# Single-residue edits in an 81-residue minibinder against a tetratricopeptide repeat protein

One arginine on the target draws contacts from all along the binder, some greasy, some polar, some charged. It belongs to a tetratricopeptide repeat protein from *Marinitenerispora sediminis*, whose sequence here may be a single domain.

Target sequence: MEQPRPHAWNNLGLTLRSVHHYDEAIAALRHACDLYQQIGAPHSEADAWNNLGLTLRSVHHYDEAITVHERARDLYQQIGDLHREAGAWSNLGLTLHEVRQMFEAMHAFQRAAVLYTQTQDDDRRNQVLQLLSSARDEYERPRREALARIIGTRS

Starting binder sequence: DEDDDDDDEEEEDREILKMYLKEAKREIEEAMKFFRDIIKEIDSGDVDDDDAEAVIEMFLFFIIDNLIFIRLVKRLLRRFR

Modelled complex:
């Protein structure tokens, strides 16, 4: 009789990630997600989806990382965990930034900033505001350069 | 052929400005939603004014900066006509 417990799979996945065994970590974390979903543990399921997303980012699997961070965010919203929802928004923003979806990254960071303000986490709010400012600068740089060129050509 | 390099360059510039005009309007709409959300939380007493100040200032900056950009772009587009 073997009854794999989702906590054991989640902990194995985190340990494997810490030693850079990412493919094995991904497999263990997917299994944890499935088991948590089957037993109806939405907070633990959301944590496992978020951990899987962090691991997928480490191996540059950004499209799947976006999907699983969205799942974590949605579950945290459903259970009303605003602080962990803010974390999922921040991780989503970082992942969107990697794939150059700057407007969507800015949106995710803005959501995280509001939620960290609501949950009074000044340090994480300030960190996310810096990420937001950096993403905005990257998003607006081409339009600033285009505007400067157009003004200079037509002066 | 009645086109020349100045006319082609002007048309490209017009289209670039129209694209960024749409993007700036989208940014304002998004920032306004977040601004209203945080103001509502302050009014309800759920959020400390000091904690919210930096977030409020950033959203207001985004709105004002994009409004200035839109005004400038609309002025430039009128000159192309």
């Amino acid at each position: 009789m073997e009854q794999p417990r989702p906590h054991a799979w989640n902990n194995l996945g985190l340990t494997l990630r810490s030693v850079h065994h990412y493919d094995e970590a991904i497999a263990a974390l997917r299994h944890a997600c499935d088991l948590y979903q089957q037993i109806g543990a939405p907070h633990s399921e959301a944590d496992a989806w978020n951990n899987l997303g962090l691991t997928l980012r480490s191996v540059h699997h950004y499209d799947e990382a976006i999907t699983v961070h969205e799942r974590a965010r949605d579950l945290y919203q459903q259970i009303g965990d605003l602080h962990r929802e803010a974390g999922a928004w921040s991780n989503l923003g970082l992942t969107l930034h990697e794939v150059r979806q700057m407007f969507e990254a800015m949106h995710a960071f803005q959501r995280a900033a509001v939620l960290y303000t609501q949950t009074q986490d000044d340090d994480r709010r300030n960190q996310v505001l810096q990420l937001l400012s950096s993403a905005r600068d990257e998003y607006e740089r081409p339009r600033r350069e285009a505007l400067a060129r157009i003004i200079g050509t037509r002066s | 052929d009645e086109d020349d390099d100045d006319d082609d360059e002007e048309e490209e510039d017009r289209e670039i400005l129209k694209m960024y005009l749409k993007e700036a309007k989208r940014e304002i709409e998004e920032a306004m939603k977040f601004f209203r959300d945080i103001i509502k939380e302050i009014d309800s007493g759920d959020v400390d004014d000091d904690d919210a100040e930096a977030v409020i200032e950033m959203f207001l900056f985004f709105i004002i900066d994009n409004l200035i950009f839109i005004r400038l772009v609309k002025r430039l587009l009128r000159r192309f006509r």

No experiment stands behind what follows: the structures are computed, and so is the interface score from which every effect on binding is read.

The arginine is target R143. In the starting model, binder Y20 and F69 pack against it, E27 forms a salt bridge with it, and N66 hydrogen-bonds to it. Beyond it, target L147 and I150 offer a greasy patch to binder L17, F69 and L72. Toward the other end of the site, target F103, H107 and Q110 face the middle of the binder's two long helices.

Each mutant carries one new edit and is compared with the parent sequence, the best design so far. An edit is kept only if it is predicted to improve on that parent; otherwise the next edit starts from the same parent.

## E41->D

E41 lies near the end of binder helix 1, where it packs on target Q118 and hydrogen-bonds to it. The edit keeps the negative charge but shortens the side chain.

Predicted binding log: mut=E41->D vs ref=the parent sequence -> worse.

D41 gives up Q118 and forms a salt bridge with target R111 instead. The shorter acid probably cannot serve Q118 as glutamate does, and the new charge pair does not make up for it.

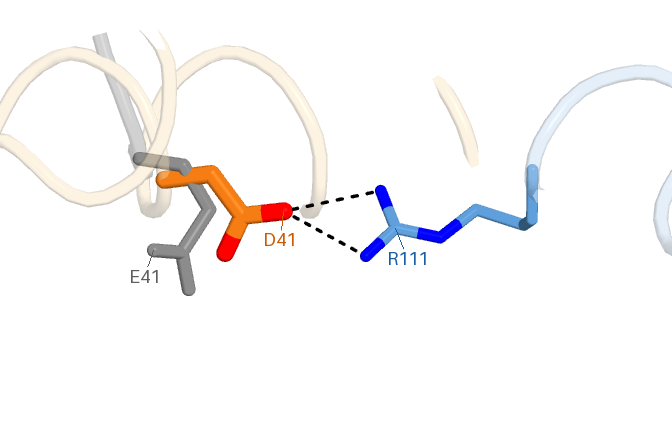
E41->D with target R111; the old side chain is gray, the new one orange and the target blue. In every panel, a dashed line is a polar contact in that particular model; the text follows the consensus of the predictions, so the two can differ.

## Y20->K

Y20 sits midway along helix 1 and lays its aromatic ring against target R143. Lysine replaces the ring with a flexible, positively charged chain.

If the binder is edited by Y20->K, it is predicted to bind the target less strongly.

K20 still packs on R143, but the pose shifts. Binder D13 loses its salt bridge with target R154, while A31 gains packing on F103. A likely reason is that lysine sets one positive charge beside another where a ring had been.

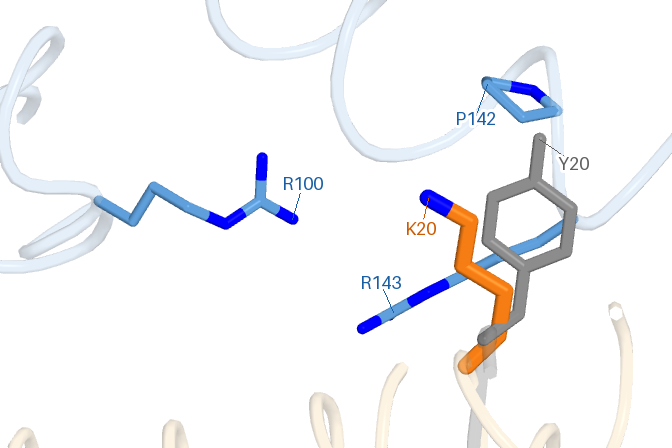
Y20->K near target R100, P142 and R143.

## L17->Y

L17, one helical turn before Y20, packs on target I150. Tyrosine is larger and carries a polar hydroxyl.

Here is the predicted call for L17->Y: binding is far down.

The model no longer settles on a trustworthy placement, so no new contacts can be read. Tyrosine is probably too bulky for the space leucine fills.

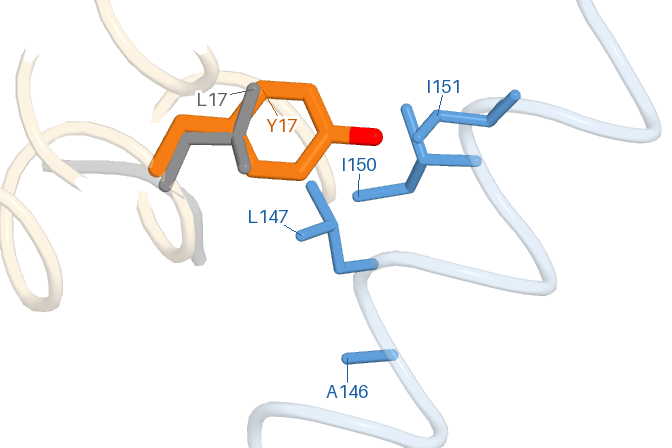
L17->Y, laid onto the earlier design's pose, near target A146, L147, I150 and I151.

## E10->L

E10, near the start of helix 1, packs on target R154. Leucine keeps a side chain of similar length but removes the charge.

Regarding the target, the E10->L mutant is predicted to be about as good a binder as the parent sequence.

L10 also packs on R154. The contact here seems to rest on the body of the side chain as much as on its charge.

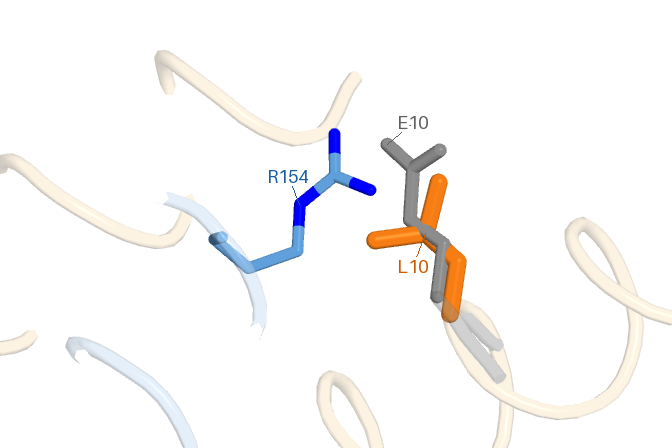
E10->L beside target R154.

## F69->Y

F69, in the second half of helix 2, packs on target R143 and L147. Tyrosine adds only a hydroxyl.

Predicted binding log: mut=F69->Y vs ref=the parent sequence -> worse.

Y69 keeps both packing contacts and adds a hydrogen bond to the backbone of R143. On contacts alone this should help, so they do not explain the loss. A cost for placing a polar group in a greasy contact is one possibility.

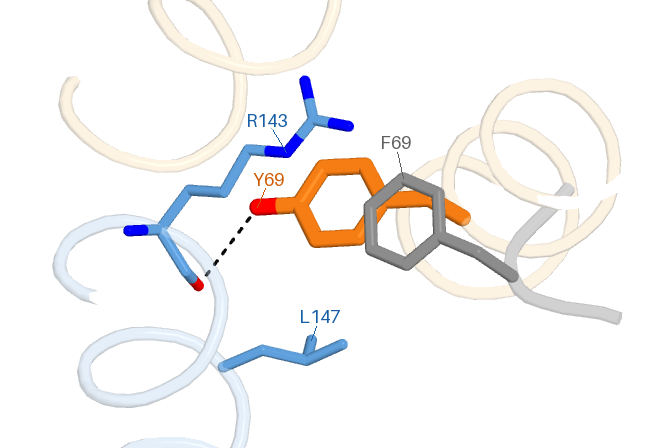
F69->Y against target R143 and L147.

## F69->L

The same phenylalanine, with the same two partners, now becomes leucine, which is greasy but has no ring.

If the binder is edited by F69->L, it is predicted to bind the target about as strongly as before.

L69 packs on R143 but no longer on L147, and binder L72 loses L147 too. Binder N66 drops its hydrogen bond to R143, while E23 gains a salt bridge with it. That new charge pair may offset the lost packing, and the position does not appear to need an aromatic ring.

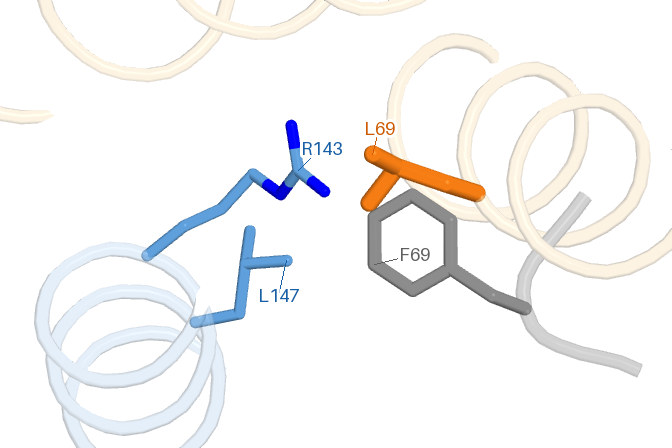
F69->L against target R143 and L147.

## L17->F

L17 and its contact with target I150 are edited again, this time to an aromatic residue without tyrosine's hydroxyl.

Here is the predicted call for L17->F: binding is far down.

Again the modelled pose cannot be trusted. Since phenylalanine fails as tyrosine does, the hydroxyl is unlikely to be the main problem; bulk is the simpler suspect.

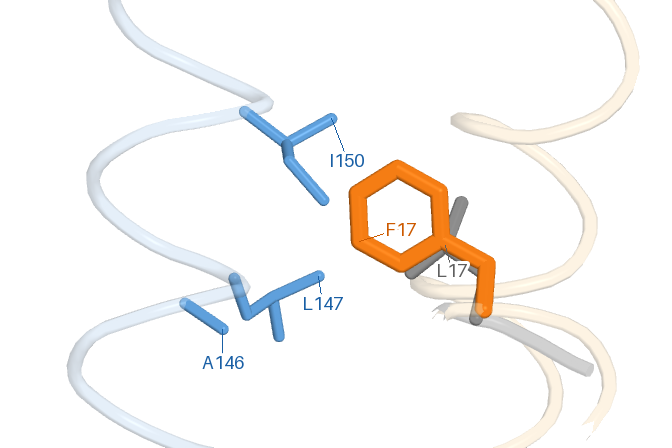
L17->F, laid onto the earlier design's pose, near target A146, L147 and I150.

## Y20->N

Y20, the ring against target R143, becomes asparagine, which is short, polar and uncharged.

Regarding the target, the Y20->N mutant is predicted to be a worse binder than the parent sequence.

The model offers no reliable position for the binder. Asparagine brings no positive charge, so repulsion cannot be the whole story at this position; loss of the large aromatic surface fits both lysine and asparagine.

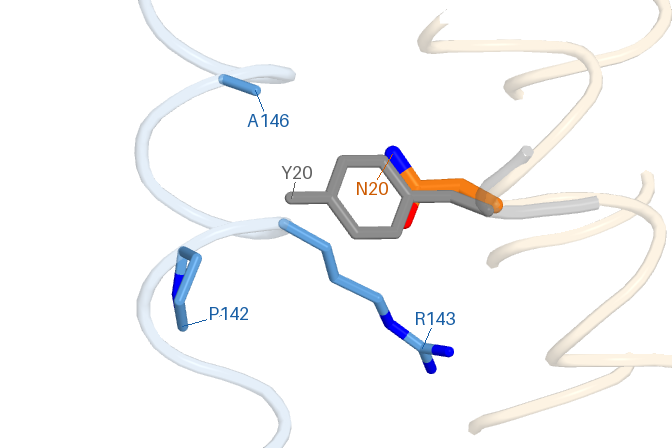
Y20->N, laid onto the earlier design's pose, near target P142, R143 and A146.

## E27->K

E27, in the middle of helix 1, packs on target Y139 and pairs with R143, though it also lies close to the like-charged E140. Lysine reverses its charge.

Predicted binding log: mut=E27->K vs ref=the parent sequence -> about equivalent.

K27 keeps Y139 and adds packing on F103, but now sits near the like charge of R143. Elsewhere, binder D51 gains a hydrogen bond to Q118, while M58 and F59 each lose a packing contact. The gains and losses probably cancel.

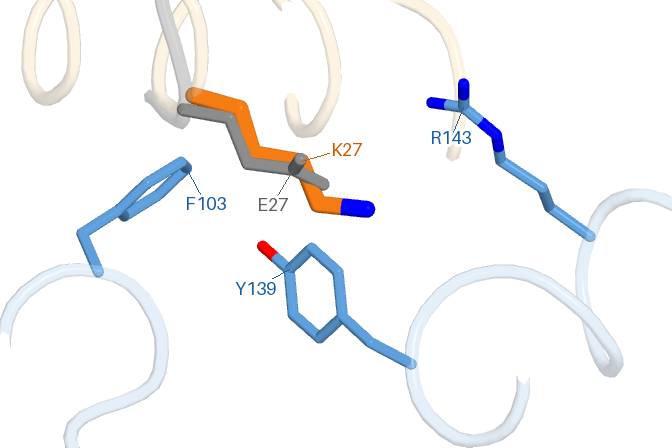
E27->K among target F103, Y139 and R143.

## L17->G

The leucine that packs on target I150 now loses its side chain altogether.

If the binder is edited by L17->G, it is predicted to bind the target far less strongly.

Once more, no dependable pose emerges. Glycine removes the greasy contact and also tends to loosen a helix, so either effect could contribute.

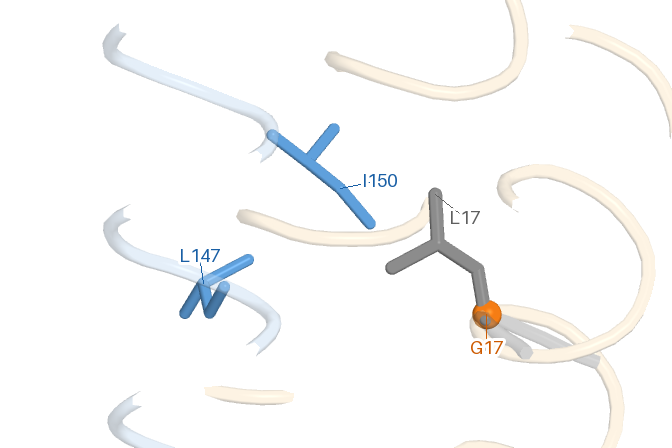
L17->G, laid onto the earlier design's pose, near target L147 and I150.

## E23->L

E23 lies on helix 1 between Y20 and E27 and makes only marginal contact with target Y139. Leucine swaps its charge for a greasy side chain.

Here is the predicted call for E23->L: binding is up.

L23 itself holds no lasting contact with the target, but the pose shifts around it. Binder E27 gains packing on M102, A31 on F103 and F34 on E104, while contacts from E10, D13 and V47 are lost. The benefit therefore seems indirect, perhaps coming from the new pose. The edit is kept, and L23 joins the parent sequence.

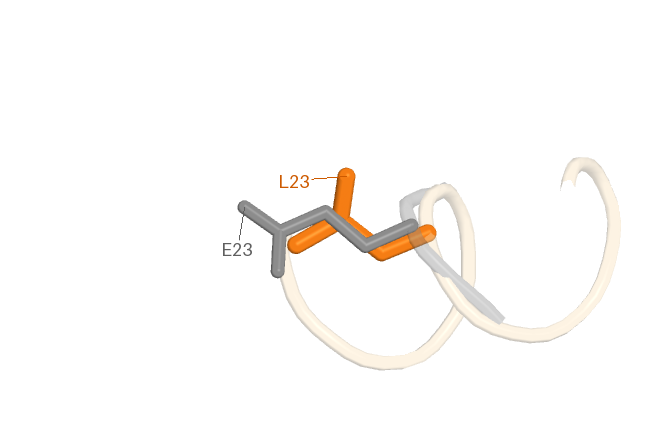
E23->L, with no target residue close enough to be drawn.

## N66->E

N66, in helix 2, packs on target Y139 and hydrogen-bonds to both Y139 and R143. Glutamate is slightly longer and negatively charged.

Regarding the target, the N66->E mutant is predicted to be a better binder than the parent sequence.

E66 keeps its packing and hydrogen bond with Y139 and turns the link to R143 into a salt bridge. Binder R26 also gains a hydrogen bond to the backbone of V99. An acid facing an arginine is a natural match and the likely source of the gain. The edit is kept alongside L23.

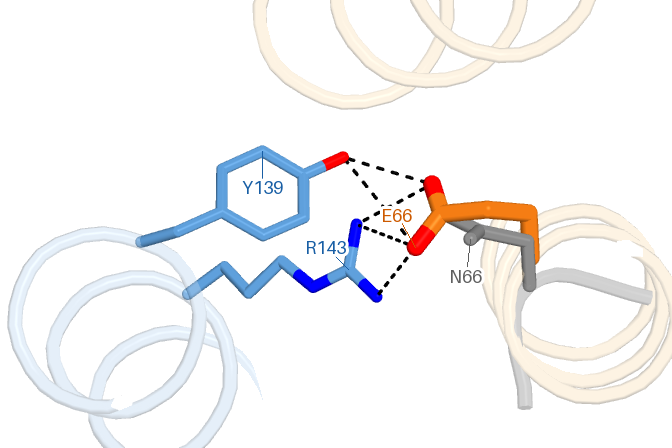
N66->E with target Y139 and R143.

## D51->G

D51 stands near the start of helix 2 and, in the current parent, forms a salt bridge with target R111. Glycine removes both charge and side chain.

Predicted binding log: mut=D51->G vs ref=the parent sequence -> far worse.

G51 only grazes T117 and R125, and the pose shifts. Binder R26 loses its hydrogen bonds to the backbone of V99 and R100, and E27 loses its own to the backbone of M102. The missing charge pair with R111 is a plausible cause.

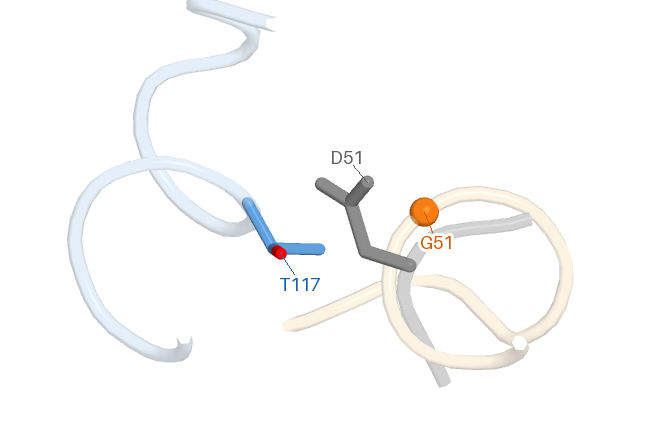
D51->G near target T117.

## I38->Y

I38, in the last third of helix 1, lies at the fringe of the interface, lightly touching target F103 and H107. Tyrosine is larger, aromatic and more polar.

If the binder is edited by I38->Y, it is predicted to bind the target about as strongly as before.

Y38 keeps only a slight touch on H107. With so little contact before or after, there is probably not much to lose.

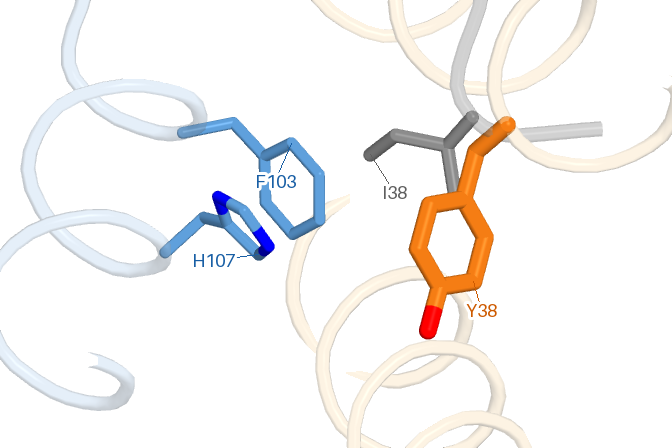
I38->Y near target F103 and H107.

## F59->L

F59, in helix 2, packs its ring on target F103. Leucine stays greasy but is smaller and not aromatic.

Here is the predicted call for F59->L: binding is far down.

L59 still packs on F103, yet the same three backbone hydrogen bonds from R26 and E27 disappear, and binder E30 comes near the like charge of E104. Leucine probably makes a poorer partner for an aromatic ring.

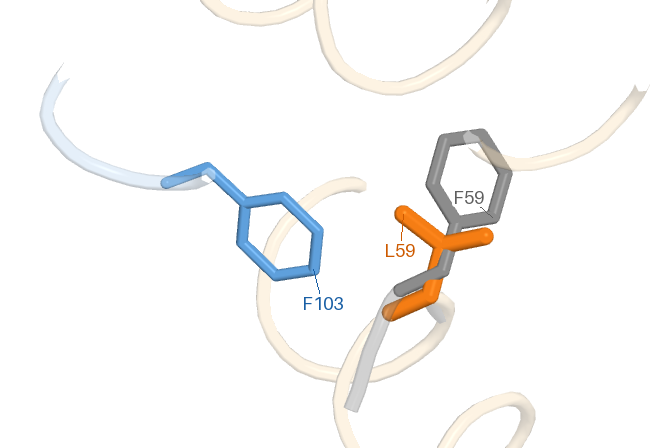
F59->L against target F103.

## I38->L

I38, with its light touch on target F103 and H107, now becomes leucine, a greasy residue of the same size but different shape.

Regarding the target, the I38->L mutant is predicted to be a far worse binder than the parent sequence.

L38 packs on V114, and binder D65 gains a salt bridge with R136, but the backbone hydrogen bonds from R26 and E27 are lost. That loss may matter, though the contacts do not explain why leucine fails where tyrosine is tolerated.

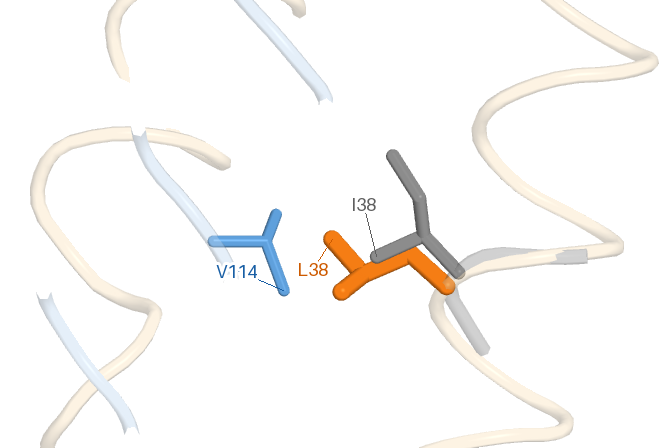
I38->L near target V114.

## A31->Y

A31, the small residue in the middle of helix 1, packs closely on target F103. Tyrosine adds a large ring and a hydroxyl.

Predicted binding log: mut=A31->Y vs ref=the parent sequence -> far worse.

Y31 packs on Q110 and hydrogen-bonds to R136, but leaves F103. The pose shifts, and R26 and E27 again lose their backbone hydrogen bonds. The ring is probably too large for this close approach.

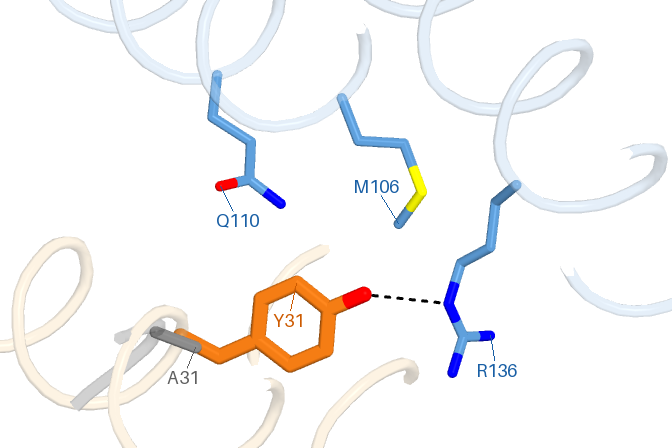
A31->Y near target M106, Q110 and R136.

## Y20->R

Y20 still packs on target R143 in the current parent. Arginine is long and flat-ended, but positively charged.

If the binder is edited by Y20->R, it is predicted to bind the target far less strongly.

The model finds no convincing pose. As with lysine, the edit loses the aromatic ring and brings a positive charge toward R143, a likely double cost.

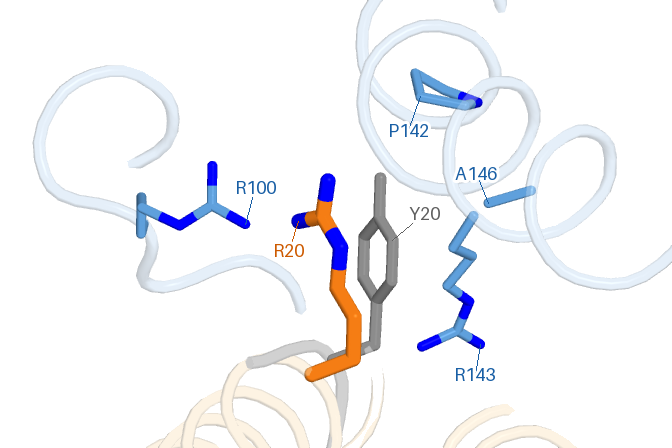
Y20->R, laid onto the earlier design's pose, near target R100, P142, R143 and A146.

## The best design

The best design overall carries E23->L and N66->E, and is predicted to bind far more strongly than the starting sequence. Each edit is a predicted gain when added, although N66->E is tested only with L23 already present.

Final binder sequence: DEDDDDDDEEEEDREILKMYLKLAKREIEEAMKFFRDIIKEIDSGDVDDDDAEAVIEMFLFFIIDELIFIRLVKRLLRRFR

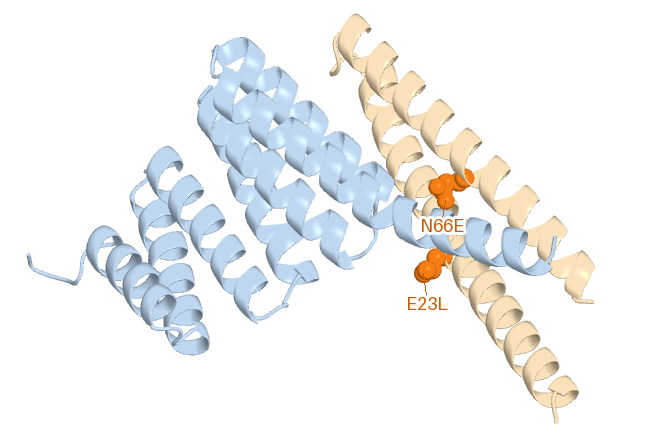
The whole final complex, with the target pale blue, the binder pale orange and the side chains that differ from the start shown as orange spheres.

## What this target wants from a binder

Around target R143, the predictions favor an acid at position 66 and a tyrosine at position 20. Lysine, arginine and asparagine all lose at 20, so the ring seems to matter as well as the charge. Position 69 accepts phenylalanine or leucine, but not tyrosine.

At I150, position 17 calls for leucine: larger rings and bare glycine all fail badly. At F103, the predictions favor phenylalanine at 59 and small alanine at 31. An acid at 51, facing R111, is worth keeping, as is glutamate rather than aspartate at 41.

Leucine is favored at 23, apparently through the pose rather than direct contact. Positions 10 and 27 tolerate their single tested changes, though only in the starting design. Position 38 tolerates tyrosine but not leucine, for reasons that remain unclear.

The main things to avoid are bulk at 17 and 31, and replacing the ring at 20 or 59. The hydrogen bonds from R26 and E27 to the target's backbone also deserve protection: they vanish in four of the mutants predicted to be far worse, though whether that is cause or consequence is open.